Scientist: How does an antibody grip a site where acidic side chains and an arginine lie among greasy patches and exposed backbone? The target is the transcriptional repressor CzrA, from Actinomycetes: MTAARLTDEDAATYAGWFKALADPMRVRLLHLLAGELRPMTVGEITEHLPIGQSTVSHHLKTLAEVRFVLAERHGTSTRYEVNTACLDCFPAAVRAILGRP

The starting Fv is: VH: QITLKESGPTLVKPTQTLTLTCSFSGFSLSTSGMGVGWIRQPPGKALEWLALILWNDSKAHTTSLKTRLTISKDTSKNQVVLTMTNMDPVDTATYYCARGIYSHPRLTTYYDIWGQGTTVTVSS VL: ELVLTQPPSVSAAPGQKVTISCSGSSSNGDLLGVSWYQQLPGTAPKLLIYDNSKRPSGIPDRFSGSKSGTSATLGITGLQTGDEADYYCGTEEKLTRDTVFGGGTELTVL

The two are predicted to dock like this:
């Protein structure tokens, strides 16, 4: 994406991204998913974090609203993975906010 | 100038496997934000998205056809290949490949440059 | 599963304005980035609008797009006979990378 004027909509989107990661547990959850080679169920994620399954589900919903995680249906279960296309999300957002290097 | 061109058989028999190649120029799939998608259109009907492959090898396939579709890329040859197994007459359509742009900041892919399409007929 | 609904057809006289709606099924929530494609008879689709309201280079400003919650609208002013085409909206499902297209709208310029 080339340099463009920052719209109000884009500013709101970027603010939502920063807010979604403004929680240490969501940062840890995202890190866990990024380290796994395969999508994980809520139950599997819960086994690795010091929080309950309902709290994991809430954090996943928050991360999914900004598309930092994506879901995959596999039969009757839902599996979550990090959105690997978003590895450049924060560097690109910062470049857009600062008028691009 | 960015171009994409579909190639492959125009007639296949039911149950056969279709392999389509998208050859493109003017961009590279090593570039962050780039992708190639496949979209088909049965005669007189709406566009139907099939699959996408992104620069980082992330892939997506339409859920209804996921078990029948495979997508891969050869970045050095500027090619993307779509394979669709177990063809049926209802799969008769024009098949397009298109350059996908991974949107920042919407985090969605849109298709900005399309090939001319190739018509594939599935008939005994 | 996201379904995008468009009117099957719209018509207006040359020089007039037309709008084409694209409504998403409610279970997916708000639409993400919406794109619009023009398909002239016998040709491949062409991108008109991306990211809800942005125009690629070469698309005149008489084409406009907007999104509100679960719906999106393509606006065309100053209609020309060369605008006769099928128009498709597209977006991705919120939880997956699956792209969904609307059923298409046939524009007739009378």
């Amino acid at each position: 994406m080339t340099a463009a004027r920052l719209t109000d909509e884009d500013a709101a989107t970027y603010a939502g991204w920063f807010k979604a990661l403004a929680d240490p547990m969501r940062v840890r959850l995202l890190h866990l998913l990024a380290g796994e080679l395969r999508p994980m169920t809520v139950g599997e994620i819960t086994e690795h974090l010091p929080i309950g399954q309902s709290t994991v589900s809430h954090h996943l919903k928050t991360l999914a609203e900004v598309r930092f995680v994506l879901a995959e249906r596999h039969g009757t279960s839902t599996r979550y993975e990090v959105n690997t296309a978003c590895l450049d999300c924060f560097p690109a957002a910062v470049r857009a906010i600062l008028g691009r290097p | 100038q960015i171009t994409l061109k579909e190639s492959g058989p125009t007639l296949v028999k039911p149950t056969q496997t279709l392999t389509l190649t998208c050859s493109f120029s003017g961009f590279s799939l090593s570039t962050s934000g780039m992708g190639v998608g496949w979209i088909r259109q049965p005669p007189g009907k709406a566009l139907e998205w099939l699959a996408l492959i992104l620069w980082n090898d992330s892939k997506a396939h339409t859920t209804s056809l996921k078990t029948r579709l495979t997508i891969s890329k050869d970045t050095s040859k500027n090619q993307v290949v779509l394979t669709m197994t177990n063809m049926d007459p209802v799969d008769t359509a024009t098949y397009y490949c298109a350059r996908g742009i991974y949107s920042h900041p919407r985090l969605t892919t849109y298709y900005d440059i399309w090939g001319q399409g190739t018509t594939v007929t599935v008939s005994s | 599963e996201l379904v995008l609904t468009q009117p099957p057809s719209v018509s207006a006289a040359p020089g007039q304005k037309v709008t084409i709606s694209c409504s998403g099924s409610s279970s997916n929530g708000d639409l993400l980035g919406v794109s619009w494609y023009q398909q002239l008879p016998g040709t491949a689709p062409k991108l008109l609008i991306y990211d809800n309201s942005k125009r690629p280079s070469g698309i005149p400003d008489r084409f406009s797009g907007s999104k509100s919650g679960t719906s999106a609208t393509l606006g065309i002013t100053g209609l020309q006979t060369g605008d006769e085409a099928d128009y498709y909206c597209g977006t991705e499902e919120k939880l997956t990378r699956d792209t969904v297209f609307g059923g298409g709208t046939e524009l007739t310029v009378l």

Colleague: It has to balance charge, shape and hydrogen bonding. All structures and outcomes here come from computed predictions, not assays. Numbering runs sequentially along each chain; binder residues carry VH or VL, and the rest are the target's.

Scientist: Does the design with VH H104->F and VL T96->S gain or lose affinity against our starting baseline?

Colleague: Neither is predicted. VH F104 keeps histidine's packing against W17, C89 and A92 and adds Y14. VL S96 retains the hydrogen bond to R67, which uses the binder's backbone and so probably needs no threonine.

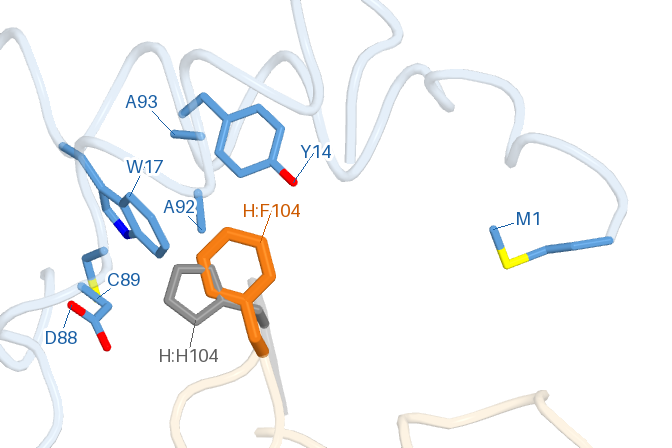
VH H104->F near Y14, W17, C89 and A92, with the old side chain gray, the new orange and target residues blue. In every panel, a dashed line is a polar contact in that particular model; a bond that most other predictions lack is treated as absent in the text.

Scientist: Would VH P105->R with VL L95->F hurt binding?

Colleague: No real effect is predicted. VH R105 trades proline's packing against Y14 and W17 for a salt bridge to D10, while VH R106 loses its own bridge there, perhaps cancelling the benefit. VL F95 adds contact with A64.

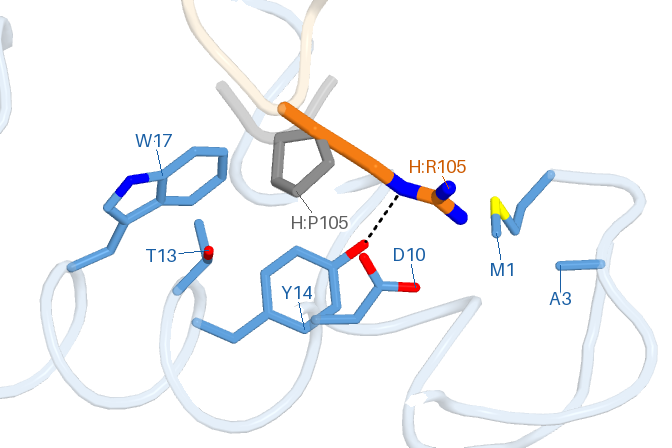
VH P105->R near D10, Y14 and W17.

Scientist: Is VH P105->R with VH L107->Q and VL R97->N an upgrade?

Colleague: Yes, a large predicted upgrade, and all three enter the baseline. VH Q107 still lies against W17, R67 and C86, but its amide adds a hydrogen bond to the V66 backbone, which leucine's side chain cannot make. VL N97 gives up a salt bridge to E81, keeps bonding to N83 and adds R67, possibly also easing repulsion near that arginine. VH R105 again pairs with D10. No change can take sole credit.

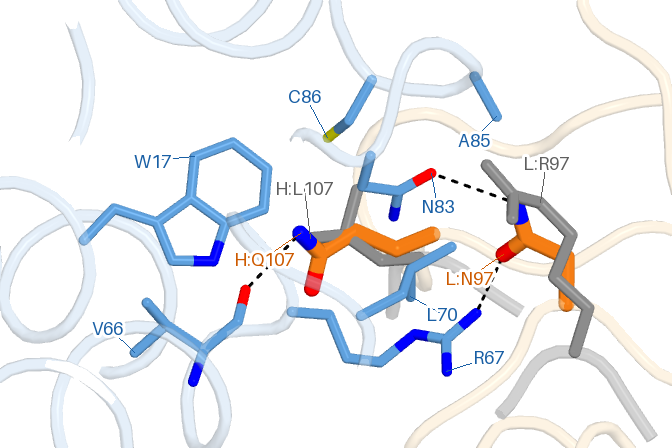
VH L107->Q and VL R97->N near W17, V66, R67 and N83.

Scientist: Do VH S58->M and VL E92->R raise or lower affinity?

Colleague: They lower predicted affinity sharply. In the baseline, VH S58 hydrogen-bonds to T84 and the A85 backbone, and VL E92 pairs with R67. The new complex has no reliable structure, so I can only infer that losing the hydroxyl and facing R67 with another positive charge are costly.

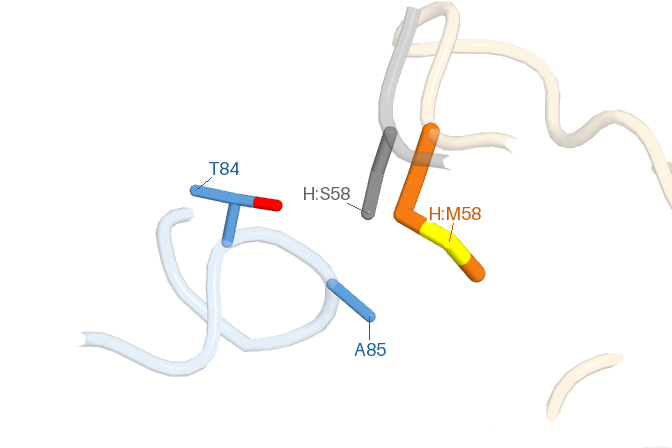
VH S58->M near T84 and A85.

Scientist: Would VH S32->R and VL L95->Y weaken the grip?

Colleague: No, they are predicted to help, and both join the baseline. VL Y95 keeps the backbone bond to A71, rests against A64 and hydrogen-bonds to E65, while VL K94 gains a bond to the E65 backbone. VH position 32 goes from grazing D88 to placing a positive charge near the target's R95, which explains no benefit.

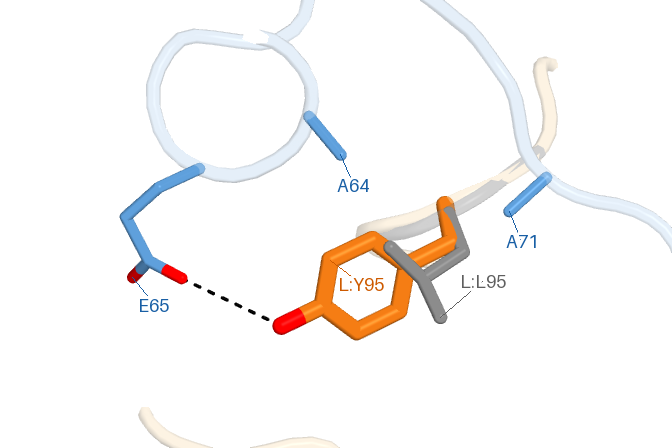
VL L95->Y near A64, E65 and A71.

Scientist: Are VH L54->F, VH R106->E and VL Y95->L an improvement?

Colleague: No, a predicted downgrade. VH F54 touches A85 as leucine does, but VH E106 loses the salt bridge to E9, plausibly because two acids repel. VL L95 also surrenders the contacts with A64 and E65.

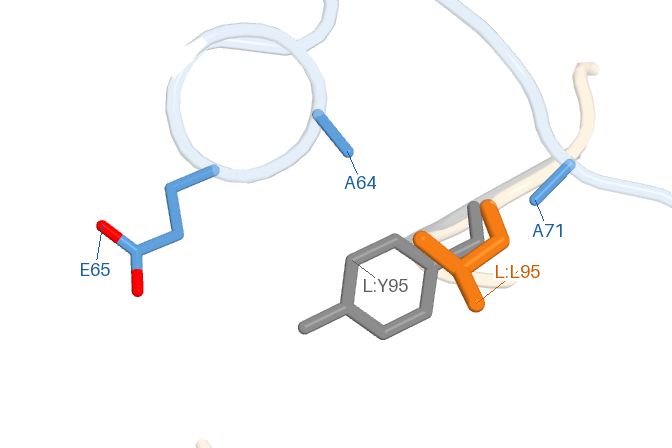
VL Y95->L near A64, E65 and A71.

Scientist: Does affinity rise or fall with VH Q107->L, VL K94->S and VL T96->F?

Colleague: It is predicted to fall. VH L107 adds packing against F68 and C89 but loses the V66 bond, and VL S94 drops lysine's bonds to E65 and R67. VL F96 adds contact with A71, E72 and R73. Extra packing apparently cannot replace those polar links.

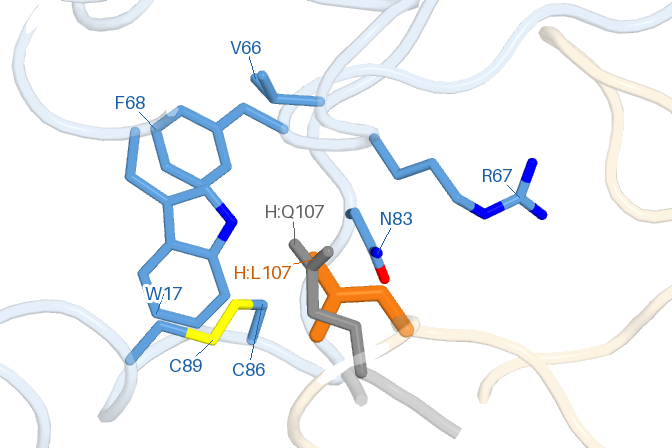
VH Q107->L near V66, F68 and C89.

Scientist: Would VH L54->F, VH Q107->W and VL N97->K hurt?

Colleague: Yes, predicted binding suffers badly, and no trustworthy arrangement emerges. The amides that bond to V66, R67 and N83 are gone, and lysine may repel R67, but that is inference from the baseline's contacts.

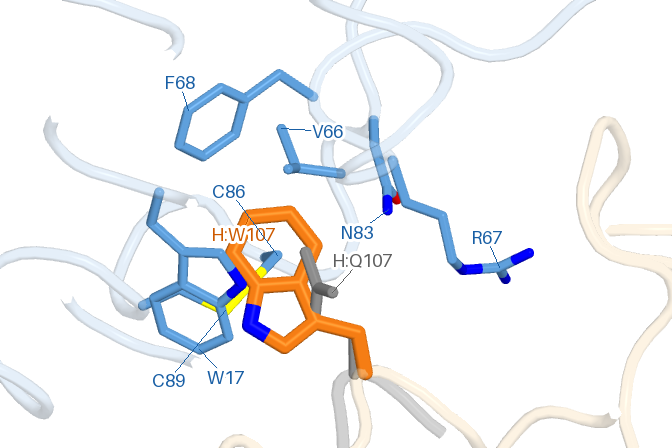
VH Q107->W near W17, V66 and R67.

Scientist: Is the design with VH W55->M, VH R105->N and VL E92->D an upgrade?

Colleague: No, a predicted sideways move. VH W55 has little contact to lose. VH N105 hydrogen-bonds to D10 and Y14, while VH R106 takes over the D10 salt bridge. The shorter VL D92 hardly reaches R67, so that bridge seems dispensable in this combination.

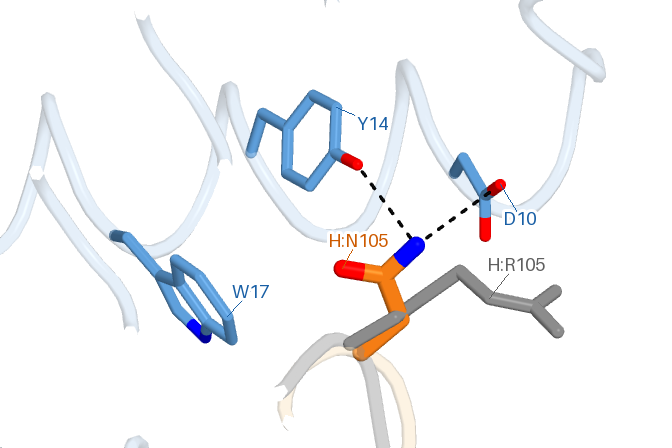
VH R105->N near D10 and Y14.

Scientist: Do VH Y102->L and VH Q107->W gain or lose affinity?

Colleague: They lose a great deal in the prediction. VH L102 only brushes A85, lacking tyrosine's hydrogen bond to its backbone. VH W107 lies against W17, F68, C86 and C89 but misses the V66 bond. Either loss could contribute.

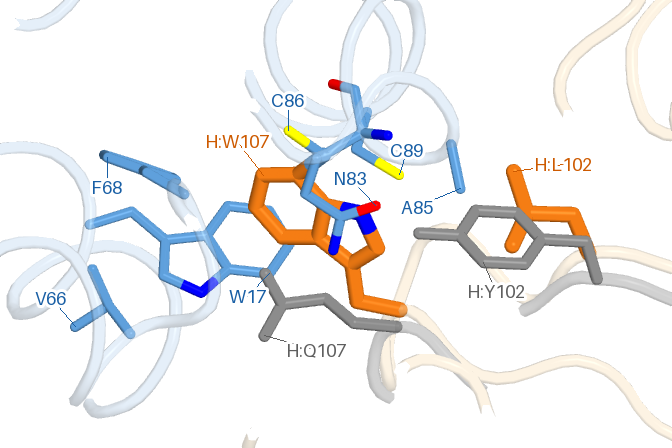
VH Q107->W and VH Y102->L near W17, V66 and A85.

Scientist: Would VH H104->W, VH R105->Y and VH Q107->F harm binding?

Colleague: Yes, the predicted harm is large. These rings cannot reproduce the D10 salt bridge or glutamine's V66 bond, and may crowd the loop, though there is no dependable structure to show it.

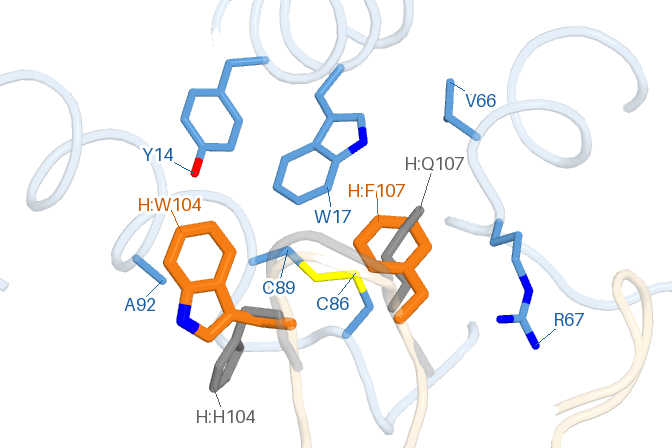
VH Q107->F and VH H104->W near W17, V66 and C89.

Scientist: Is VH R106->N with VL L32->V a step up?

Colleague: No, a predicted step down. Neutral VH N106 loses the E9 salt bridge, and VL V32 loses leucine's packing against R67. Both replacements may be too short to reach.

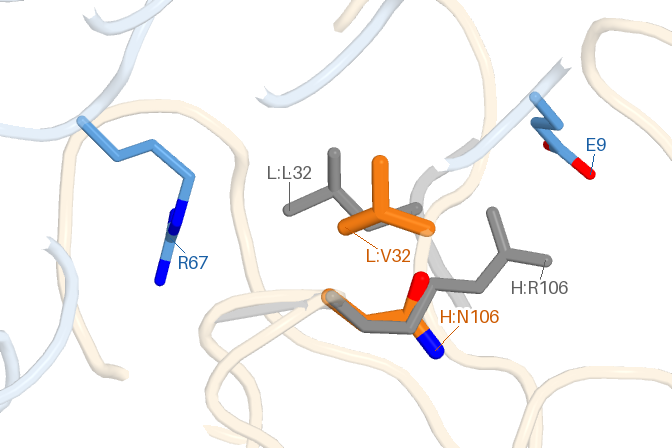
VH R106->N and VL L32->V with E9 and R67.

Scientist: Which way does affinity go with VH Q107->L and VL Y95->F?

Colleague: Far down, by prediction. Both positions keep their packing partners, but their side-chain hydrogen bonds to V66 and E65 disappear, as does the bond from VL K94 to the E65 backbone. This suggests that the polar groups matter beyond filling space, although their shares remain unresolved.

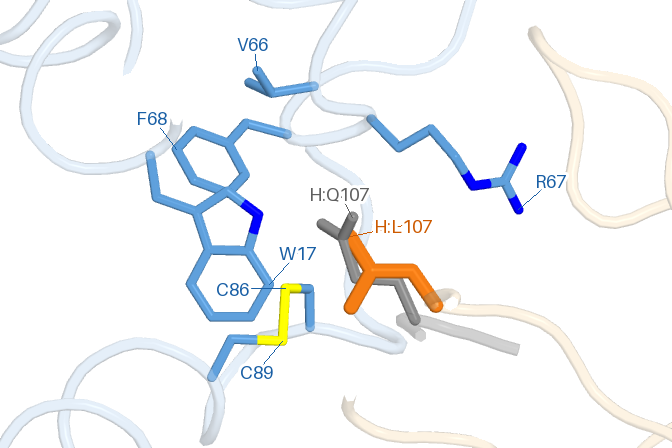
VH Q107->L near W17, V66 and C86.

Scientist: Would VH H104->P and VH R105->P hurt?

Colleague: No, little effect is expected. VH P104 keeps A92 but lets go of D88 and C89, and VH P105 rests against D10 and Y14. VH R106 picks up the D10 salt bridge, which may compensate.

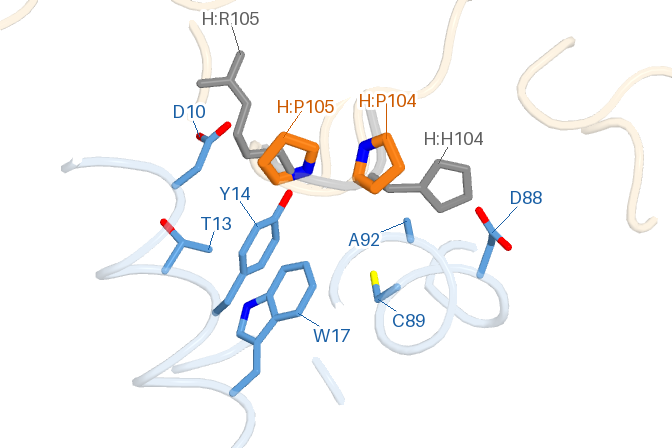
VH R105->P and VH H104->P near D10, Y14 and A92.

Scientist: Are VH R32->M, VH N56->M and VH S58->I an upgrade?

Colleague: No, a large predicted downgrade. VH M32 removes the like-charge pairing with R95 and touches D88. However, VH M56 and VH I58 lose their predecessors' hydrogen bonds along T84 and A85, although isoleucine still packs there. Two VL hydrogen bonds to E65 also vanish. These losses probably outweigh any relief of repulsion.

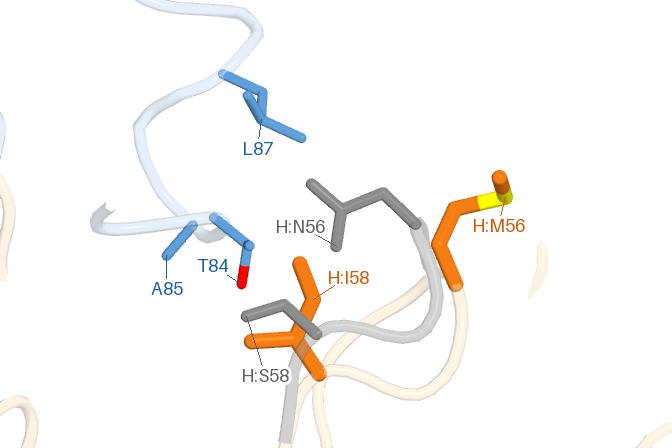
VH S58->I and VH N56->M near T84 and A85.

Scientist: Which design is best overall?

Colleague: The baseline carrying VH S32->R, VH P105->R, VH L107->Q, VL L95->Y and VL R97->N. It is predicted to bind far better than the start, with moderate confidence in its interface: VH: QITLKESGPTLVKPTQTLTLTCSFSGFSLSTRGMGVGWIRQPPGKALEWLALILWNDSKAHTTSLKTRLTISKDTSKNQVVLTMTNMDPVDTATYYCARGIYSHRRQTTYYDIWGQGTTVTVSS VL: ELVLTQPPSVSAAPGQKVTISCSGSSSNGDLLGVSWYQQLPGTAPKLLIYDNSKRPSGIPDRFSGSKSGTSATLGITGLQTGDEADYYCGTEEKYTNDTVFGGGTELTVL

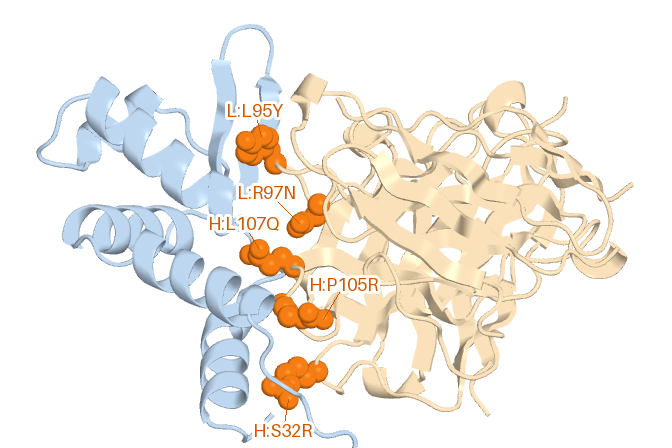
The whole final complex, with the target pale blue, the binder pale orange and side chains that differ from the start as orange spheres.

Scientist: So what does this target want from a binder?

Colleague: The predictions favor side chains that both pack and hydrogen-bond: glutamine at VH 107 for the V66 backbone, tyrosine at VL 95 for E65, and asparagine at VL 97 for R67 and N83. They also favor keeping small polar VH N56 and VH S58, plus VH Y102, along T84 and A85, and positive VH R106 and VL K94 opposite E9 and E65. VH 104 and VH 105 seem more tolerant.

They disfavor hydrophobic replacements at VH 107 or VH 58, an acid facing E9, and positive charges beside R67. Because the changes come in groups, each of these preferences remains an inference.